The target is a CENP-V/GFA domain-containing protein from Ferrimonas marina, possibly just one domain of it: MLISCHCGRVRVRFPHWPKRLTHCNCSICRRYASLWGYFTYSSLEIDGQEHLQTYVWGDRQIAFCHCRHCGCVTHYRPEPDCPDGRAAVNFQMAESAQVADIPVRRFDGADSWRYLD

The starting binder is a 126-residue nanobody, numbered sequentially along its chain: QVQLVESGGGLVQAGDSLRLSCAASGRTFSRYPMGWFRQALGKEREFVAVIMGSSGRTYYTDSVKGRFTISRDNAKNTVYLQMNSLKPEDTAVYYCARMVLLPGYDISDPDNYDYWGQGTQVTVSS

Predicted complex (target, then binder):
């Protein structure tokens, strides 16, 4: 399966559609308006990595990645010195019809670090 | 690789206090939340408490709030659980665990913890 940033320069291939998507309200995620699907980083194939820029914050365990040309947040990945193998793809890049039947869970990253539903 | 070793468990009477310790290996300890879970005989492993890395925020399951305090000493790579006013219902094997702190990773889900200690038994007699 394949989705891309708006300009098409960054393309993310993943092995399957996620069974759940996550909406997180933490300070970074609410600003991105991101919709996360979780994967092992090694299961992703990312084309156009030369177009990516990263943002690292907080405990510096992951890097949020975006296309430097169109600004689309595409995914986050583990930092090299904190390798845990976990990543997330931003399914706001998918067409609405592709994700319409996937349930979305709300995660309270701003306060409780628990799912609300 | 990370190793977690719990200590401080034992047999105590209801109302007593006990302090658990968890020594962690690894150079990135301070960047990871650290938590305590417990498992009573015949039950599933349940969340007790977690302390965040850089923020130091703490979270507790409802049944231990006001009685248990989680803390950490990053210089010693150690996490503590101070357990006051112990009840027979607190009897369990207590596990230290390291959390992967990512958006959408619920603190109460044991699958979000990537390293676990061997556990230390706490028994509270009435």
């Amino acid at each position: 399966m394949l989705i891309s940033c708006h300009c098409g320069r960054v393309r993310v291939r993943f092995p399957h559609w996620p069974k759940r998507l996550t909406h997180c309200n933490c300070s970074i995620c609410r600003r991105y308006a991101s919709l996360w699907g979780y994967f092992t980083y090694s299961s992703l194939e990312i084309d156009g990595q030369e177009h990516l820029q990263t943002y690292v914050w907080g405990d510096r365990q992951i890097a949020f990645c975006h296309c430097r040309h169109c600004g689309c947040v595409t995914h986050y990945r583990p930092e090299p010195d904190c390798p845990d193998g976990r990543a997330a793809v931003n399914f706001q890049m998918a067409e609405s019809a592709q994700v319409a039947d996937i349930p979305v869970r709300r995660f309270d990253g701003a306060d409780s670090w628990r799912y609300l539903d | 690789q990370v190793q977690l070793v719990e200590s401080g468990g034992g047999l105590v009477q209801a109302g007593d206090s006990l302090r658990l310790s968890c020594a962690a290996s690894g150079r990135t300890f301070s960047r990871y939340p650290m938590g305590w879970f417990r498992q009573a005989l015949g039950k599933e492993r349940e969340f007790v408490a977690v302390i965040m890395g850089s923020s130091g925020r703490t979270y507790y399951t409802d049944s231990v709030k006001g009685r248990f305090t989680i803390s950490r000493d990053n210089a010693k790579n150690t996490v503590y659980l101070q357990m006051n006013s112990l009840k027979p219902e607190d009897t369990a094997v207590y596990y230290c665990a390291r959390m992967v702190l990512l958006p959408g990773y619920d603190i109460s889900d044991p699958d979000n913890y990537d390293y676990w200690g061997q556990g230390t038994q706490v028994t509270v007699s009435s």

The site combines aromatic and hydrophobic target side chains, including Tyr38, Ile62, Phe64 and Tyr76, with loops around Asp59, Asp84 and Asp111 and a strand running from Trp113 to Tyr115. The nanobody's CDR3 makes most of the starting contacts, with CDR1 near the target's Asp59 and CDR2 reaching its Asp111. Every structure and outcome here is a computed prediction, untested by experiment. All edits are to the binder.

## Candidate 1: R31K and P103R

Benchmarked against the starting design, the R31K and P103R variant ranks lower for predicted binding. In CDR1, Arg31 hydrogen-bonds to the target's 59–61 loop and forms a salt bridge with its Asp81, while lysine only grazes its Gln61. In CDR3, Pro103 nestles against target Cys24, Cys29 and Tyr76. Arginine trades the cysteines for Ile62 and may be too long and polar for the spot.

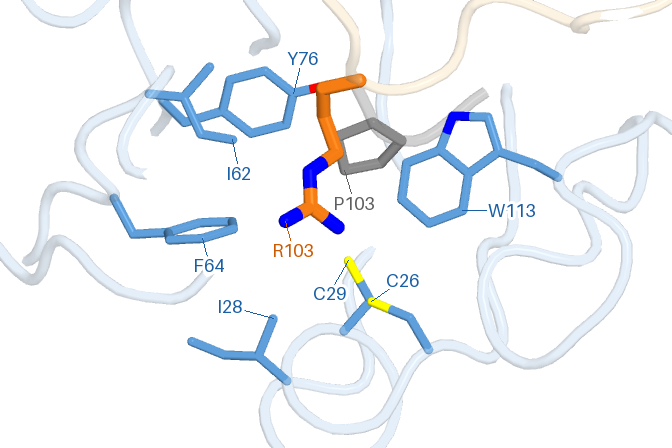
P103R beside target Cys29, Ile62 and Tyr76, with the old side chain gray, the new one orange and target residues blue. Here and below, any dashes link polar atoms that lie close in one sampled model; the text goes by what most predictions agree on, which may be fewer bonds.

## Candidate 2: R57Y and L101I

Here's my read on R57Y with L101I: probably a large loss in predicted affinity. No reliable bound structure emerges. Tyrosine cannot recreate the salt bridge from CDR2's Arg57 to target Asp111, and isoleucine's branch near the backbone may disturb how CDR3's Leu101 lies against target Trp113.

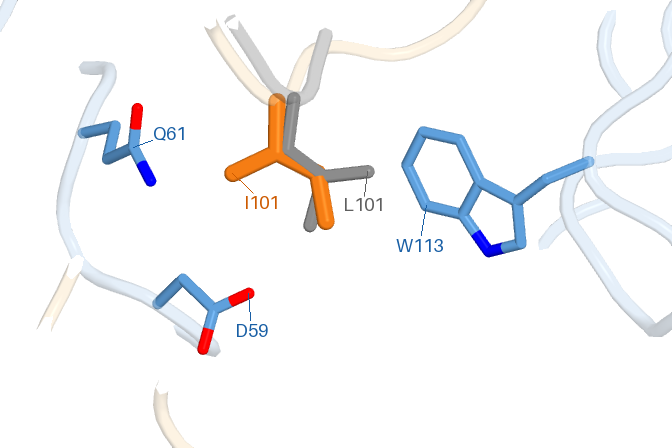
L101I near target Asp59, Gln61 and Trp113.

## Candidate 3: S54N and I107T

The modeled complex suggests that S54N with I107T greatly loosens binding, leaving the nanobody's placement uncertain. CDR2's Ser54 hydrogen-bonds to target Asp59, and CDR3's Ile107 covers target Trp113 and Arg114. Asparagine may crowd the first contact, or the smaller threonine may weaken the second.

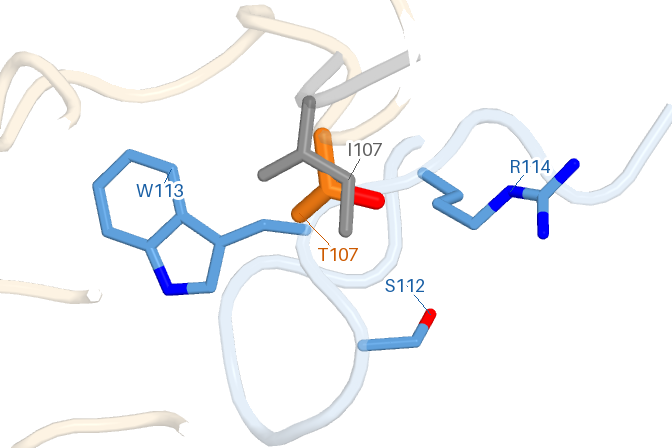
I107T alongside target Ser112, Trp113 and Arg114.

## Candidate 4: Y105F and D114H

Compared with the starting design, the Y105F and D114H variant ranks higher for predicted binding. Both edits lie in CDR3. Phe105 keeps tyrosine's packing against target Tyr38 and Arg86 and adds Asp84. The binder's Asp114 has no lasting contact, whereas histidine rests against target Pro83 and Asp84 and hydrogen-bonds to the latter.

Removing a negative charge near an acidic loop plausibly helps, though the edits share the credit. Both carry forward, even as binder Arg31 loses hydrogen bonds.

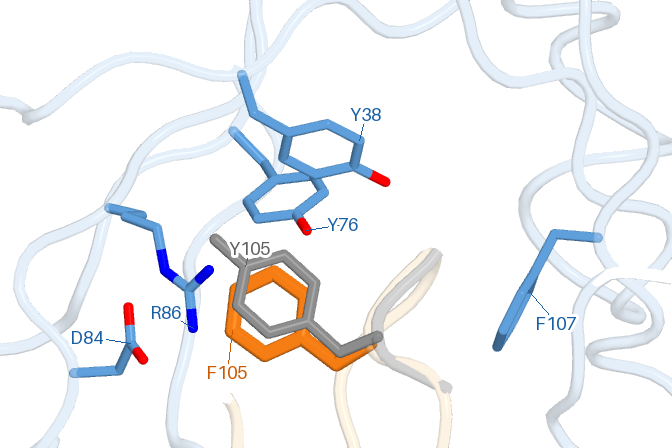
Y105F among target Tyr38, Asp84 and Arg86.

## Candidate 5: R57D and G104A

My read on R57D with G104A is a steep drop in expected affinity. The model finds no convincing complex. Aspartate puts a negative charge where Arg57 pairs with target Asp111. Gly104, in CDR3, hydrogen-bonds through its backbone to target Tyr115, and even a methyl group might upset that arrangement.

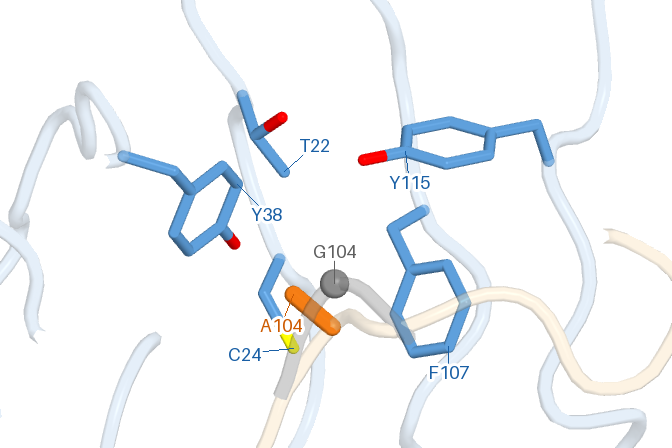
G104A near target Cys24, Tyr38 and Tyr115.

## Candidate 6: G104R and F105S

Modeling suggests that G104R with F105S, versus the best design so far, loosens binding considerably. The nanobody shifts, and Arg104 lies against target Cys24 and Phe107 without glycine's bond to target Tyr115. Serine only brushes the surface, giving up Phe105's packing on target Tyr38, Asp84 and Arg86. Added bulk and a missing ring could each explain the move.

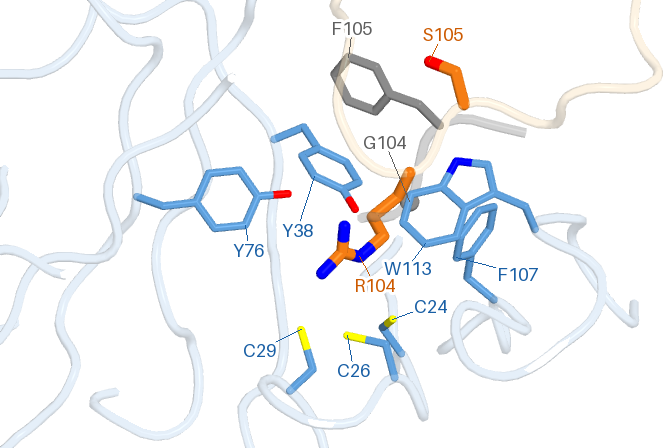
G104R and F105S with target Cys24, Tyr38 and Phe107.

## Candidate 7: L101V and D106F

Against the best design so far, the L101V and D106F variant ranks far lower for predicted binding. Its position on the target is unresolved. Valine has less reach than Leu101 toward target Trp113. CDR3's Asp106 lies along target Arg114 and Tyr115, and phenylalanine cannot supply its side-chain hydrogen bond to the Tyr115 backbone.

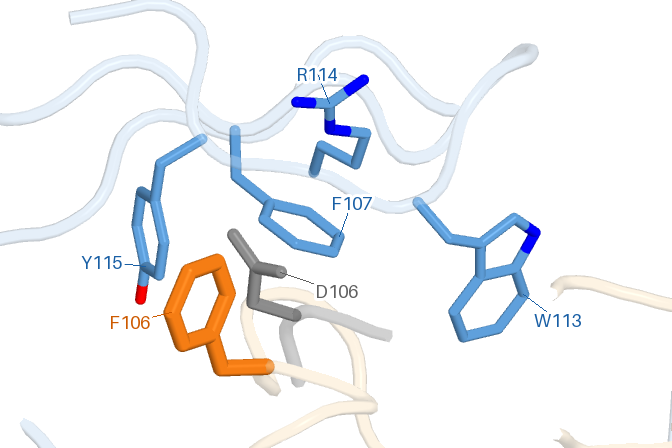
D106F beside target Arg114 and Tyr115.

## Candidate 8: I107H and S108T

Here's my read on I107H with S108T: probably a gain in predicted affinity. His107 keeps isoleucine's backbone pairing with target Trp113 and its packing on Trp113 and Arg114, while adding a hydrogen bond to the target's Ser112 backbone. Next along CDR3, threonine settles against target Arg114, which serine only skims.

A ring that both packs and hydrogen-bonds seems suited to this strand, though threonine's extra methyl may matter too. Both edits carry forward.

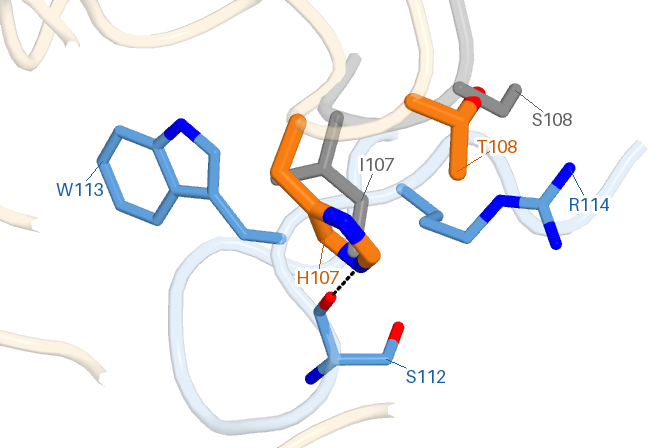
I107H and S108T along target Ser112, Trp113 and Arg114.

## Candidate 9: G53A and L102A

The modeled complex suggests that G53A with L102A leaves binding about the same. In CDR2, alanine adds a faint touch on target Asp59 where glycine has no steady contact. In CDR3, Leu102 meets target Ile62 and Asp84, while alanine meets Tyr76 and Arg86. Leucine's bulk may be dispensable, but neither edit is kept.

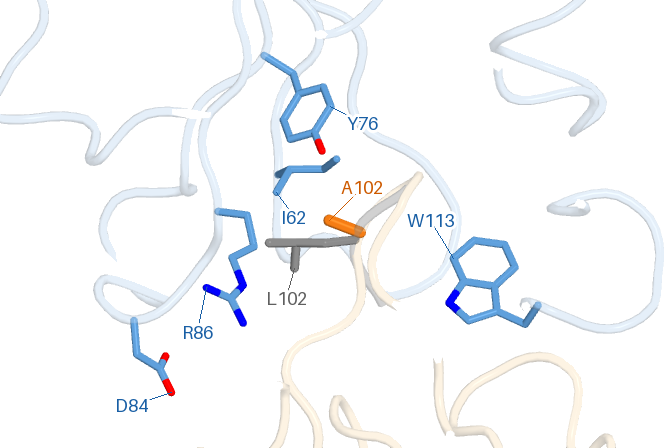
L102A among target Ile62, Tyr76, Asp84 and Arg86.

## Candidate 10: Y32L and F105Y

Benchmarked against the best design so far, the Y32L and F105Y variant ranks much lower for predicted binding. In CDR1, leucine loses Tyr32's contact with target Asp59. Tyr105 gains a hydrogen bond to target Arg86 but stops packing on Tyr38, and the binder's Asn112 loses its own bond to Arg86. Since the starting design accommodates Tyr105, the hydroxyl alone may not explain so large a drop.

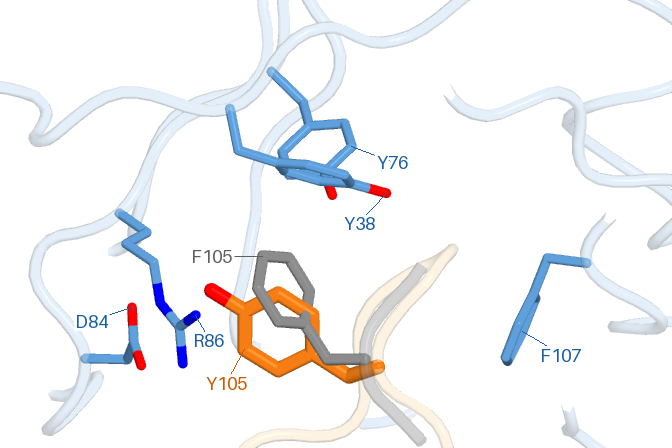
F105Y near target Tyr38, Asp84 and Arg86.

## Candidate 11: R31K and F105W

I read R31K with F105W as a large loss in expected affinity. No dependable binding arrangement appears. Lysine keeps the charge of Arg31, which now rests on target Asp59, but lacks its broad, flat tip. Tryptophan may be too big for Phe105's place against target Tyr38 and Arg86.

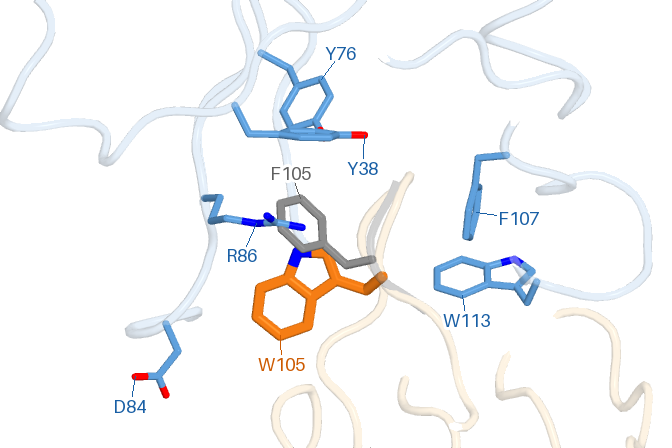
F105W with target Tyr38, Arg86 and Trp113.

## Candidate 12: R31Q and P103V

The model suggests that R31Q with P103V sharply weakens binding, and it cannot place the nanobody with confidence. Glutamine removes a positive charge beside target Asp59. Pro103 packs against target Cys29 and Tyr76, with backbone hydrogen bonds to Tyr38 and Tyr76. Valine is also hydrophobic, but lacks the ring that may hold the loop in shape.

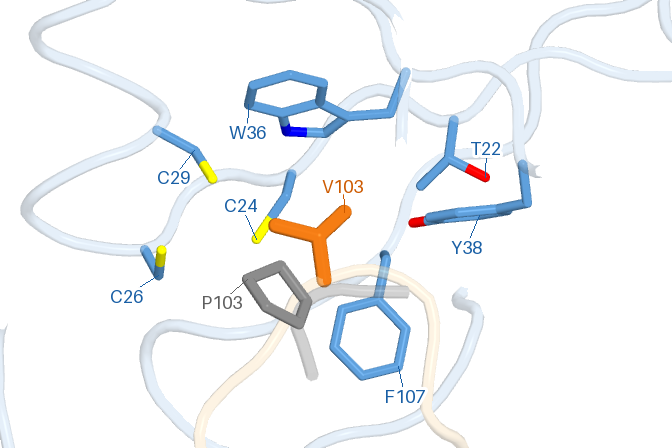
P103V near target Cys24, Cys29 and Tyr38.

## Candidate 13: G104E and T108E

Set against the best design so far, the G104E and T108E variant ranks far lower for predicted binding. There is no trustworthy complex to inspect. Glu108 could in principle pair with target Arg114, where threonine packs. Any such benefit may be outweighed by putting a long, charged side chain at Gly104, beside target Tyr115.

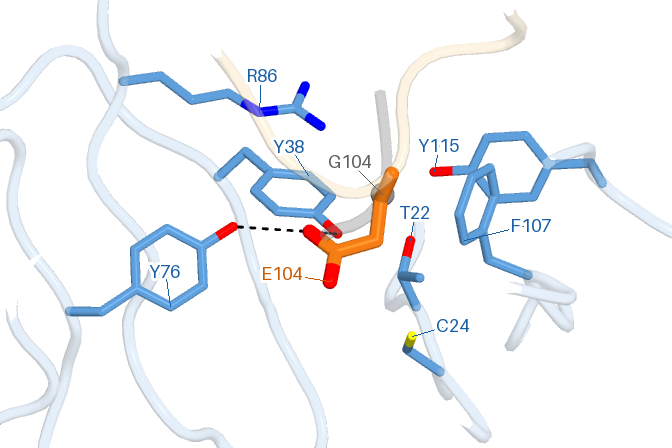
G104E among target Cys24, Tyr38 and Tyr115.

## Candidate 14: L101W and Y115F

My read on L101W with Y115F: probably a loss in predicted affinity. Trp101 keeps contact with target Trp113 and reaches Cys26 and Trp57, but drops leucine's backbone hydrogen bond to target Asp59. At the end of CDR3, phenylalanine loses the contact that the binder's Tyr115 makes with target Pro83. The extra packing apparently fails to make up for these losses.

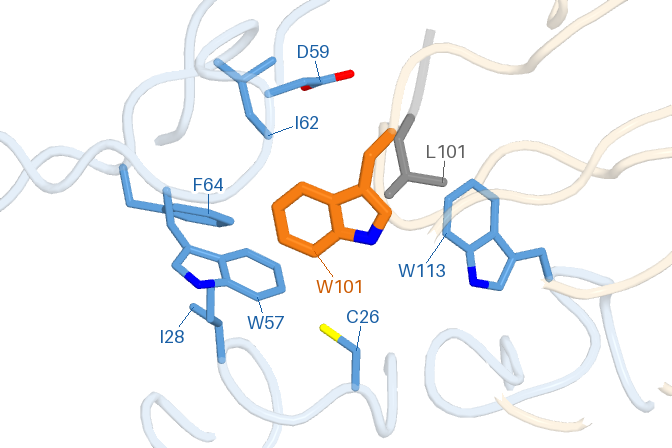
L101W with target Cys26, Trp57, Asp59 and Trp113.

## Candidate 15: G104W and H114W

Modeling suggests that G104W with H114W loosens binding severely. No credible bound structure results. Tryptophan puts the largest side chain where Gly104 has none, and the second tryptophan may be unable to copy His114's fit against target Pro83 and Asp84. Every replacement of Gly104 so far accompanies a large predicted drop, though always with another edit.

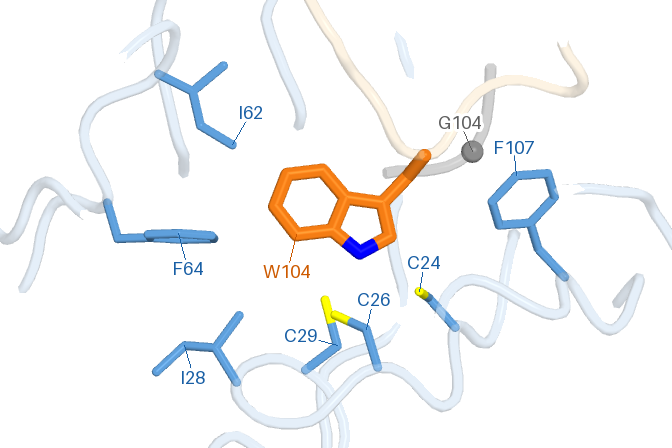
G104W near target Cys24, Cys29, Phe64 and Phe107.

## Candidate 16: M52L and L102A

Benchmarked against the best design so far, the M52L and L102A variant ranks higher for predicted binding. In CDR2, leucine gives up Met52's contact with target Trp113. Ala102 keeps target Ile62 and swaps Asp84 for Tyr76. Elsewhere, binder Arg57 gains a hydrogen bond to the target's Asp111 backbone, while binder Asp106 loses its salt bridge to target Arg114.

L102A makes no predicted difference when paired with G53A, so its partner seems to matter, but the contacts don't clearly explain the gain. Both edits carry forward.

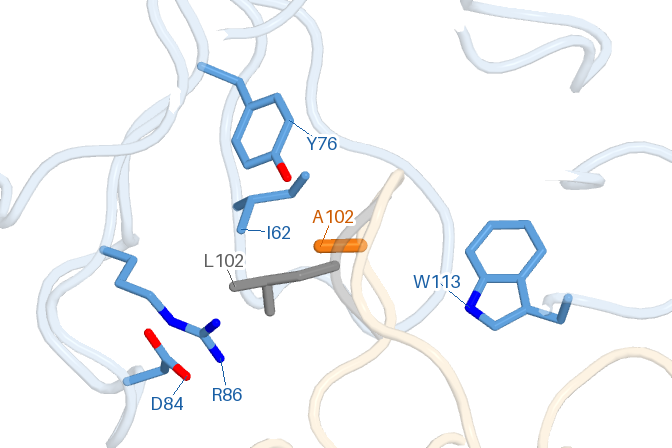
L102A beside target Ile62, Tyr76 and Asp84.

## Candidate 17: L101P and Y115H

Here's my read on L101P with Y115H: probably a large loss in predicted affinity. Pro101 still meets target Trp113 but loses Leu101's packing and backbone hydrogen bond with target Asp59, perhaps because proline has no backbone NH to donate. The binder's His115 leaves target Pro83 and only grazes Cys82.

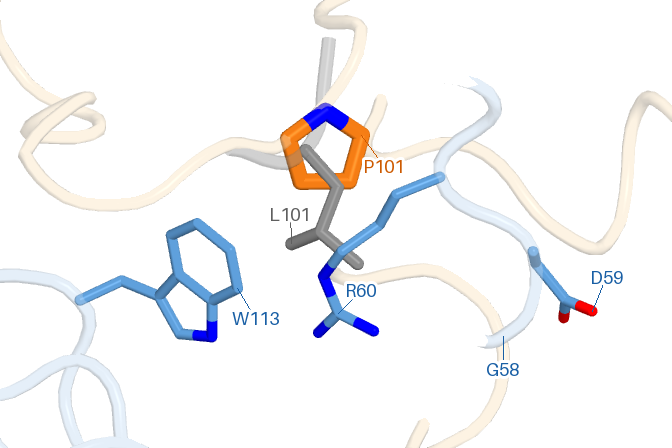
L101P near target Asp59, Arg60 and Trp113.

## The final design

Candidate 16 is the best overall, with a confidently modeled interface and far better predicted binding than the start. It carries M52L, L102A, Y105F, I107H, S108T and D114H.

Its sequence is: QVQLVESGGGLVQAGDSLRLSCAASGRTFSRYPMGWFRQALGKEREFVAVILGSSGRTYYTDSVKGRFTISRDNAKNTVYLQMNSLKPEDTAVYYCARMVLAPGFDHTDPDNYHYWGQGTQVTVSS

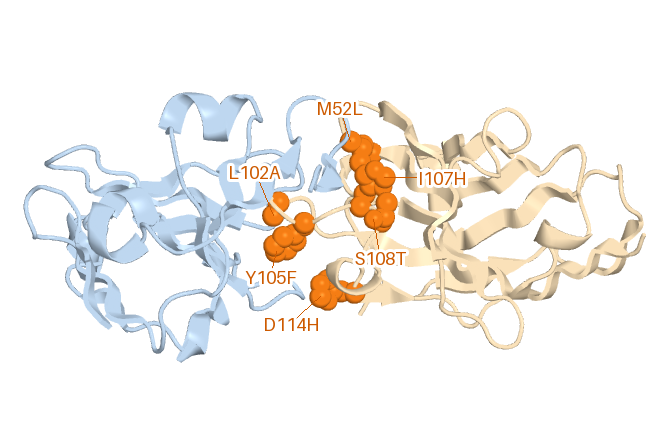
The whole final complex, with the target pale blue, the binder pale orange and side chains that differ from the start as orange spheres.

## What this target wants

The predictions favor a compact CDR3 core, although paired edits make each position's role an inference. Binder Leu101 spans target Asp59 and Trp113, and a small alanine suffices at 102. Pro103 fits against the target's Cys24, Cys29, Phe64 and Tyr76, Gly104 offers its backbone to target Tyr115, and Phe105 lies against target Tyr38 and Arg86.

Along the target's 112–115 stretch, they favor side chains that combine polarity with packing: the binder's Asp106, His107 and Thr108. At the target's Pro83 and Asp84, they favor histidine over aspartate at binder position 114, with tyrosine at 115. Outside CDR3, the favored design keeps Arg31 and Tyr32 beside target Asp59, and Arg57 paired with target Asp111.

The predictions argue against adding any side chain at binder position 104, replacing Leu101 or Pro103, putting serine or tryptophan at 105, or giving up the arginines at 31 and 57.